# Changing a minibinder against a nuclear transport factor 2 family protein

The target is a nuclear transport factor 2 family protein from uncultured Tateyamaria sp., possibly a single domain of it.

Target sequence: MSTQTQTAAEIAAELFDHYRAQDVPAMVAMFKPEGIVEYVPFALAGPVEQVGPGSWGVLIDSFPNLSNSIHSITGDASGRKAWIDVDISGTQAKEAFGVPSKGHAYNLRHLFVLDTDENGKITHMTAFWDNVDWYRQLGKETID

Starting binder sequence: MVSFKEFVELIYDIIDYGFSIDEAKKLYKLKKNDPEKFEKVLEVAKELRKEGVKDIIEILLKL

A model of the two together, with the target as the first chain:
């Protein structure tokens, strides 16, 4: 299924390359203006221009060795949706998201879903993870 | 005991059946709110997939 426009699966691989490079501006640039970033465990969704730096930037600042390891990327027949099974890891150096730093490392499985438009821009990114497990790995004393 | 890995594996097992974000969110919510029922969903999904059932997602969401 070959087209001139990158598939969502190809776009996903590039997005996570930029994330591994900690290049937040490059990540934002892959989105359609006002494209949506959604974090299901936080019940949070908003435009990439706000939510992207507010999440990716904060994570990179708080976990200077933040990185990811992709298990698989699966695109659908349309070429406009991709599912990403990925581990995200880092060692906490600063307080983040209400979690005081105890210097713990984490490795946490995520499922991302990317929707893209006919121009190869991301219109919606949705992320799933186990937030209780994340807080547990970071050593958060009160886990609700 | 249901892990997030098992949720991801379920999603990948049924991804070929034309799967929407809203359906994924429903399965995620089920795992969170009723893990015992989600364990049954995992077992049923394996059987339905093995038997080649086409309406697998609709069936799983109605369990």
């Amino acid at each position: 299924m070959s087209t001139q426009t990158q598939t969502a699966a190809e776009i996903a691989a590039e997005l996570f390359d930029h994330y591994r490079a900690q290049d937040v501006p490059a990540m934002v640039a892959m989105f359609k203006p006002e494209g949506i970033v959604e974090y299901v465990p936080f019940a949070l969704a908003g435009p990439v221009e706000q939510v992207g730096p507010g999440s990716w930037g904060v994570l990179i600042d708080s976990f200077p060795n933040l990185s990811n390891s992709i298990h698989s990327i699966t695109g659908d027949a349309s070429g406009r949706k991709a599912w990403i099974d990925v581990d995200i890891s880092g060692t906490q150096a600063k307080e983040a998201f209400g979690v005081p730093s105890k210097g713990h490392a984490y490795n946490l499985r995520h499922l991302f879903v990317l929707d893209t438009d006919e121009n190869g821009k991301i219109t919606h990114m949705t992320a799933f993870w186990d937030n209780v497990d994340w807080y547990r790995q970071l050593g958060k004393e009160t886990i609700d | 005991m249901v892990s997030f890995k098992e949720f991801v594996e379920l999603i990948y097992d049924i991804i070929d059946y034309g799967f929407s974000i809203d359906e994924a969110k429903k399965l995620y919510k089920l795992k969170k709110n009723d893990p015992e029922k989600f364990e049954k969903v995992l077992e049923v999904a394996k059987e339905l997939r093995k038997e080649g059932v086409k309406d697998i997602i609709e069936i799983l969401l109605k369990l």

However plausible they seem, all structures and binding effects described here are computed predictions, not measurements.

1. The first candidate, F4W, is predicted to bind far worse than the starting design. In the binder's first helix, Phe4 rests against the target's Arg109, His110, Phe128, Trp129 and Asp130. Tryptophan keeps the aromatic character, yet no reliable complex emerges, suggesting that its larger ring system does not fit.

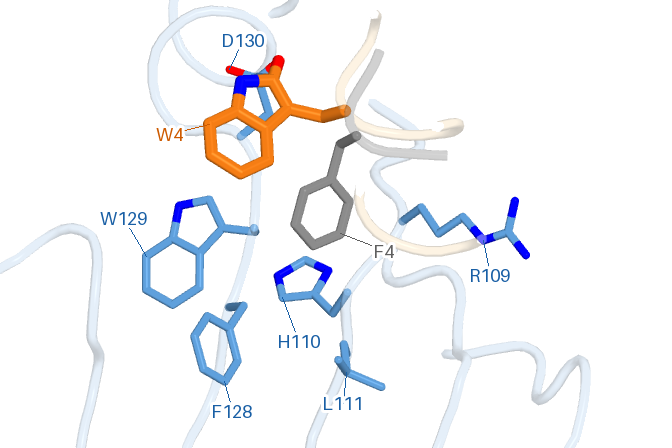
F4W beside target Arg109, His110, Phe128 and Trp129, with the old side chain gray, the new one orange and target residues blue. Throughout, dashed lines are the polar contacts of just the one model drawn; the text follows the consensus of the predictions, so the two can differ.

2. With K25Y, the design is expected to be a much weaker binder. Lys25, in the binder's second helix, forms a salt bridge with target Glu38 while lying against Val40 and Phe128. Tyrosine lacks both the positive charge and the slender, flexible chain, which may be why this candidate has no dependable placement.

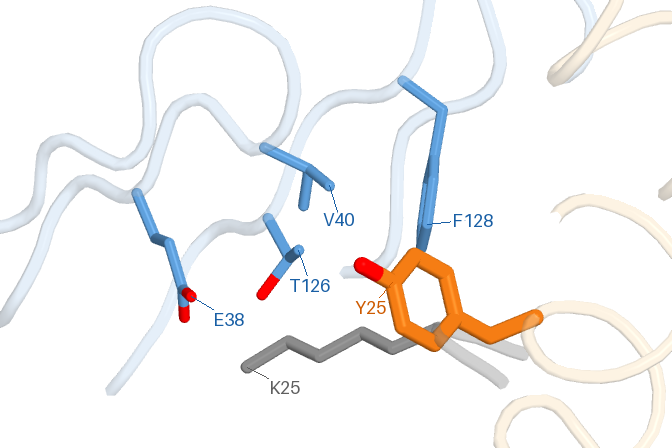
K25Y overlaid on the earlier design's pose, near target Glu38, Val40 and Phe128.

3. K5Q leaves predicted binding about the same. Lys5, in the binder's first helix, holds a positive charge close to the target's equally positive Arg109, whereas neutral glutamine settles against that arginine. Any repulsion was apparently minor, and the starting design remains the current lead.

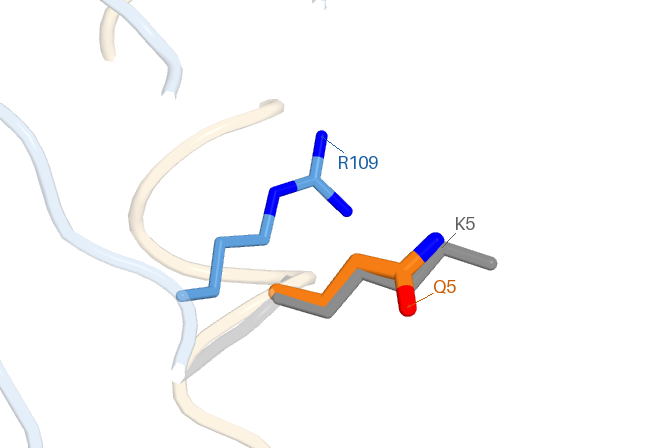
K5Q next to target Arg109.

4. Predicted binding is far worse for V8R. Val8, in the binder's first helix, fits against target Asp85 and Leu111. Arginine could in principle pair with the aspartate, but the modelled complex becomes unreliable. A long, charged side chain probably cannot occupy the space that suits compact valine.

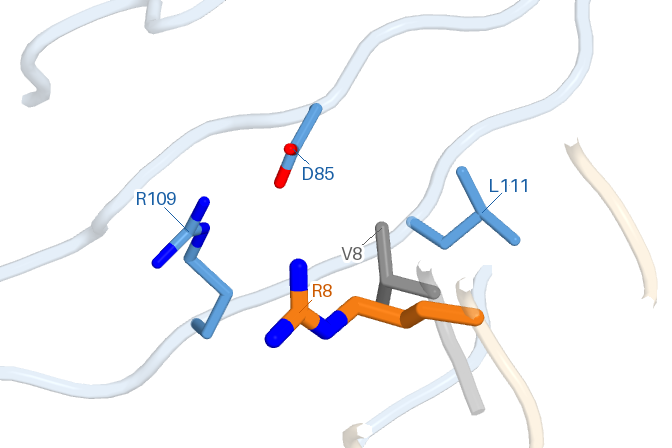
V8R with target Asp85, Arg109 and Leu111.

5. The double change K25Q/Y28W is expected to make a much weaker binder. In the binder's second helix, Tyr28 lies against target Val40 and Phe128 and hydrogen-bonds to the backbone of Trp129. Tryptophan adds bulk and drops the hydroxyl, while glutamine at binder position 25 cannot keep the salt bridge to target Glu38. No credible pose results, and either change, or both, could be responsible.

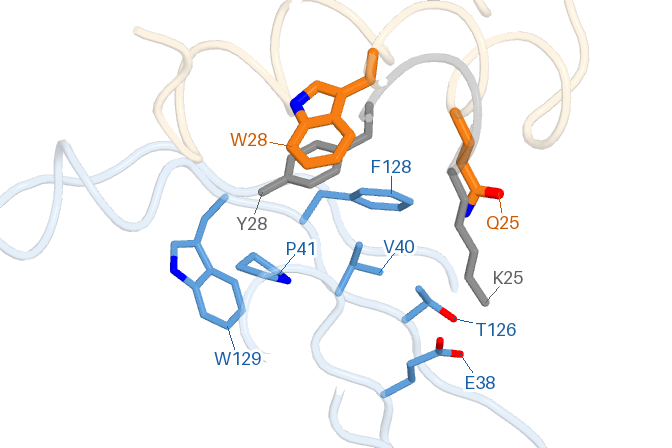
K25Q/Y28W overlaid on the earlier design's pose, near target Glu38, Val40, Phe128 and Trp129.

6. V8K is predicted to bind far worse than the current lead. Like arginine, lysine replaces the binder's snug valine contact against target Asp85 and Leu111 with a long, positive chain, and again the binder has no convincing placement. Both results suggest that a nearby acid is not enough to make a base welcome.

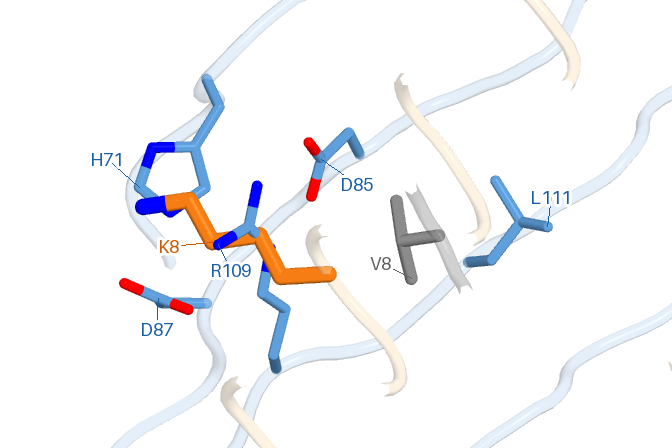
V8K overlaid on the earlier design's pose, near target Asp85, Arg109 and Leu111.

7. Y12H is expected to be a stronger binder and becomes the current lead. Tyr12, in the binder's first helix, lies against target Thr74, Trp83 and Asp85, hydrogen-bonding to Ser72 and to the backbone of Ser72, Trp83 and Asp85. The smaller histidine only grazes Asp85 and Arg109, and the binder shifts. Its Phe7 gains target Trp129 and Asp130 and its Val8 gains Arg109, while its Phe4 leaves Arg109, His110 and Phe128. The contacts do not readily explain the improvement.

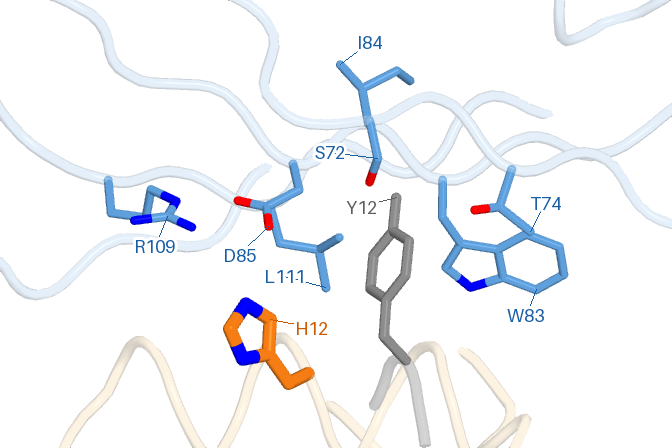
Y12H among target Ser72, Thr74, Trp83, Asp85 and Arg109.

8. Adding F19L gives a candidate predicted to bind far better, and it takes over as the current lead. Phe19, in the loop between the binder's first two helices, has only marginal contact with target Trp83 at this stage, whereas leucine nestles against it. The binder shifts again: its Phe4 regains target Arg109, His110 and Phe128, while its Phe7 leaves Trp129 and Asp130 and its Ile11 leaves Asp85. The smaller, branched side chain may fit the tryptophan better and help the first helix seat.

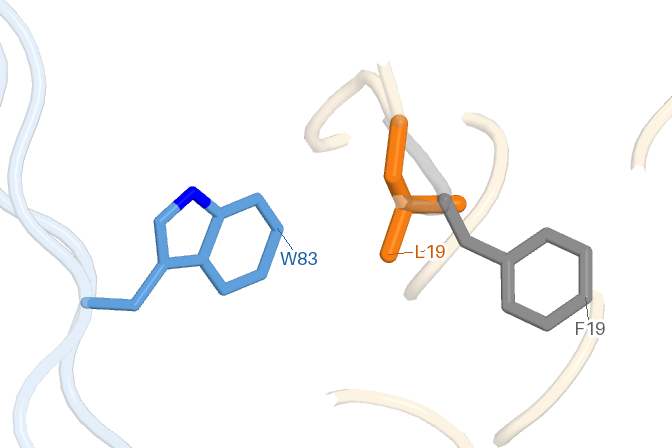
F19L beside target Trp83.

9. I11L is predicted to bind worse. Ile11, in the binder's first helix, spans target Trp83 and Leu111, but leucine keeps only Leu111. The two side chains are alike in size and hydrophobicity, so the position of the branch seems to matter for reaching the tryptophan.

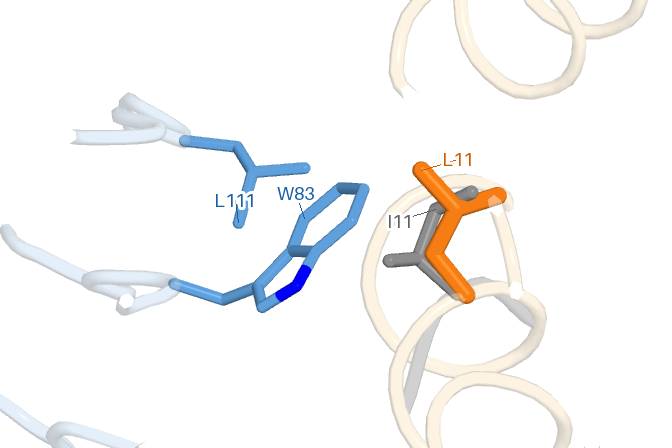
I11L with target Trp83 and Leu111.

10. No appreciable change in binding is expected from H12S, and the current lead stays. In that lead, the binder's His12 now rests against target Asp85 and hydrogen-bonds to it. Serine scarcely reaches the aspartate, and binder Ile21 also loses touch with target Thr126. The hydrogen bond therefore appears dispensable.

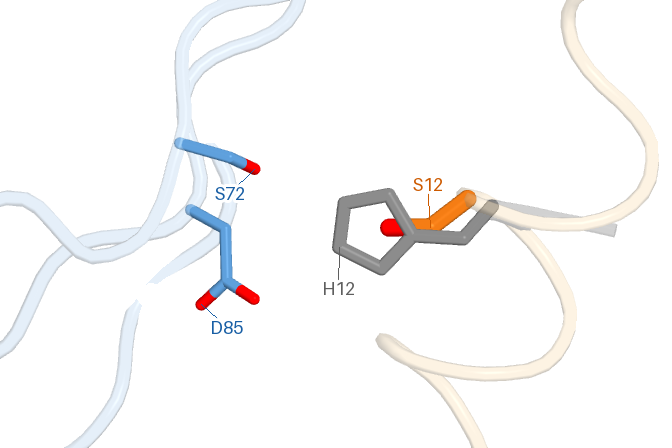
H12S near target Ser72 and Asp85.

11. F4A is expected to be a much weaker binder. Alanine removes the binder's ring from the target patch of Arg109, His110, Phe128, Trp129 and Asp130, and the complex can no longer be modelled with confidence. Taken with F4W, this suggests a site that needs filling but has little room beyond phenylalanine.

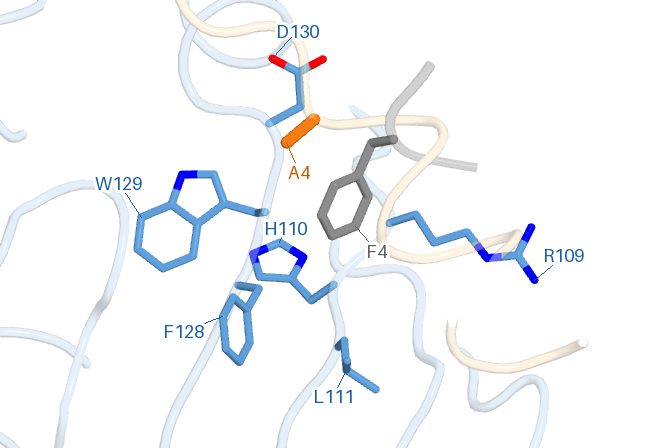
F4A facing target Arg109, His110, Phe128, Trp129 and Asp130.

12. The candidate carrying I11T/I15G is predicted to bind far worse. Both isoleucines in the binder's first helix cover target Trp83, and Ile11 also meets Leu111. Threonine is smaller and polar, while glycine has no side chain and tends to destabilize helices. Lost hydrophobic surface or a looser helix could explain the lack of a trustworthy pose, but the two changes cannot be judged separately.

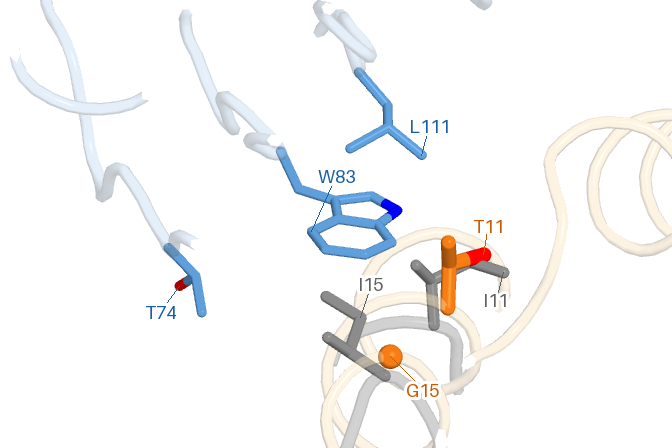
I11T/I15G near target Thr74, Trp83 and Leu111.

13. Together, L19V/Y28H make an expected weaker binder. Valine in the binder's loop still contacts target Trp83, as leucine does. Histidine in the second helix keeps target Phe128 but loses tyrosine's contact with Val40 and its hydrogen bond to the Trp129 backbone. Elsewhere, binder Ala24 gains target Phe128 and binder Val8 leaves target Asp85. Histidine's shorter reach is a plausible cause, although valine may contribute.

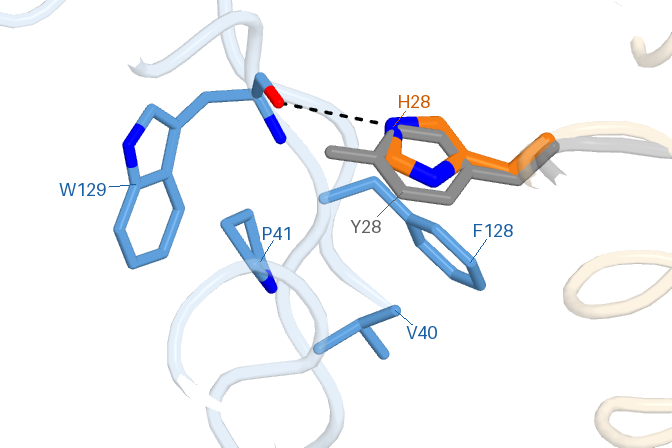
Y28H with target Val40, Phe128 and Trp129.

14. With F7W, the design is predicted to bind about as well as the current lead, which is kept. Phe7, in the binder's first helix, leans on target Phe128. Tryptophan does so too and extends to Leu111, while binder Val8 loses target Asp85. There seems to be room for the larger ring, but no net benefit.

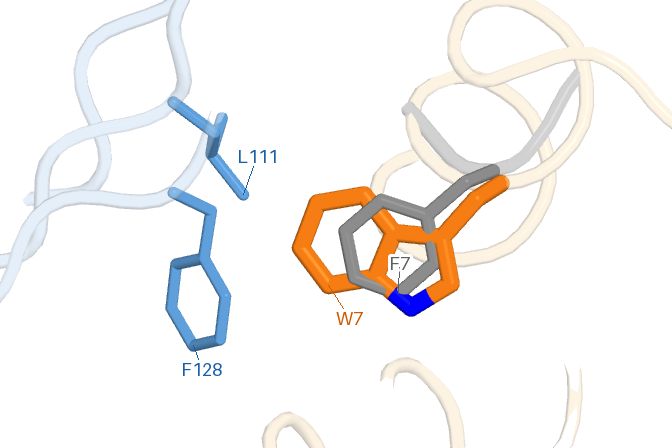
F7W beside target Leu111 and Phe128.

15. Worse binding is predicted for A24I. Ala24, in the binder's second helix, sits against target Trp83, whereas isoleucine contacts Phe128 instead. Binder Ile21 also gains that phenylalanine, but binder Phe7 loses it, and binder Ile11 and Leu19 both come away from target Trp83. The added bulk probably pries apart a closely fitted hydrophobic cluster.

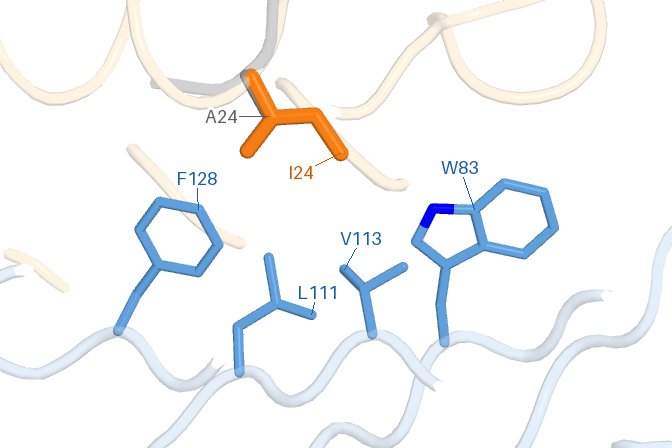
A24I among target Trp83, Leu111, Val113 and Phe128.

16. H12L/I21T is expected to be a stronger binder and replaces the current lead. Leucine at binder position 12 stays against target Asp85 without histidine's hydrogen bond. In the binder's second helix, Ile21 touches target Val113 and Thr126; threonine gives up Val113, keeps Thr126 and adds a hydrogen bond to Lys81. Binder Val8 also gains target Leu111. The new polar contact, leucine's preference for helices or the added packing could each help, but neither change is tested alone.

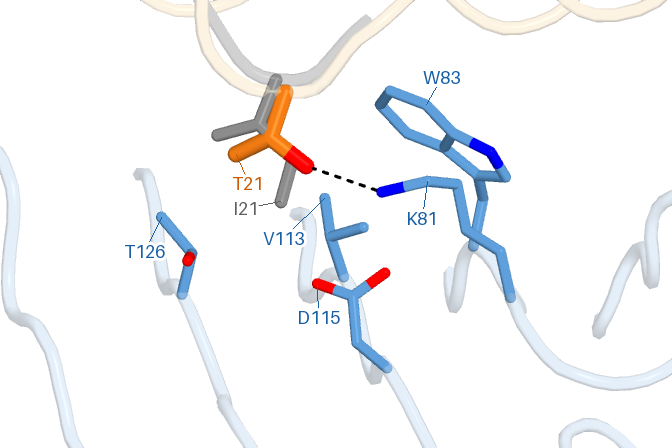
I21T near target Lys81, Val113 and Thr126.

The best design overall carries Y12L/F19L/I21T. It has a confidently modelled interface and is predicted to bind far better than the starting design.

Final binder sequence: MVSFKEFVELILDIIDYGLSTDEAKKLYKLKKNDPEKFEKVLEVAKELRKEGVKDIIEILLKL

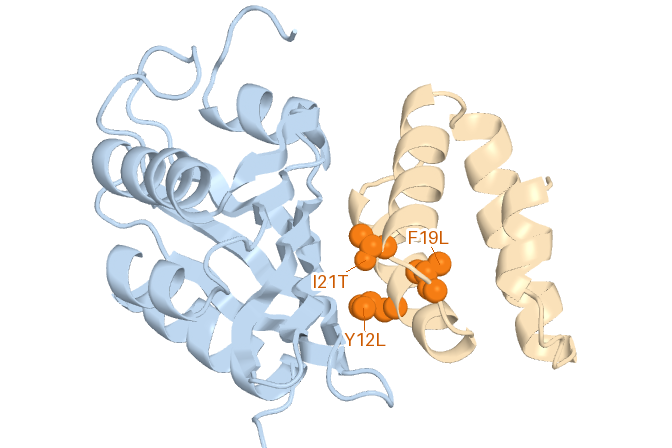
The whole final complex, with the target pale blue, the binder pale orange and side chains that differ from the start as orange spheres.

For this target, the predictions favor closely fitted hydrophobic side chains across the strands bearing Trp83, Leu111 and Phe128. On the binder, that means phenylalanine at position 4, compact valine at 8, and isoleucine at 11, with Ile15 alongside. Target Trp83 is also well served by leucine at binder position 19 and a small alanine at 24.

The favored polar contacts come from the binder's second helix. Lys25 pairs with target Glu38, Tyr28 reaches the target's Trp129 backbone, and Thr21 hydrogen-bonds to target Lys81, although the evidence for positions 21 and 28 comes only from paired changes. Binder position 12 appears to suit side chains smaller than tyrosine and to need no hydrogen bond, while position 5 tolerates glutamine and position 7 tryptophan.

The predictions argue against enlarging or stripping the binder's ring at position 4, placing a long positive side chain at 8, substituting leucine at 11, adding bulk at 24 or exchanging Lys25 for tyrosine. They also disfavor trimming the isoleucines at 11 and 15 together.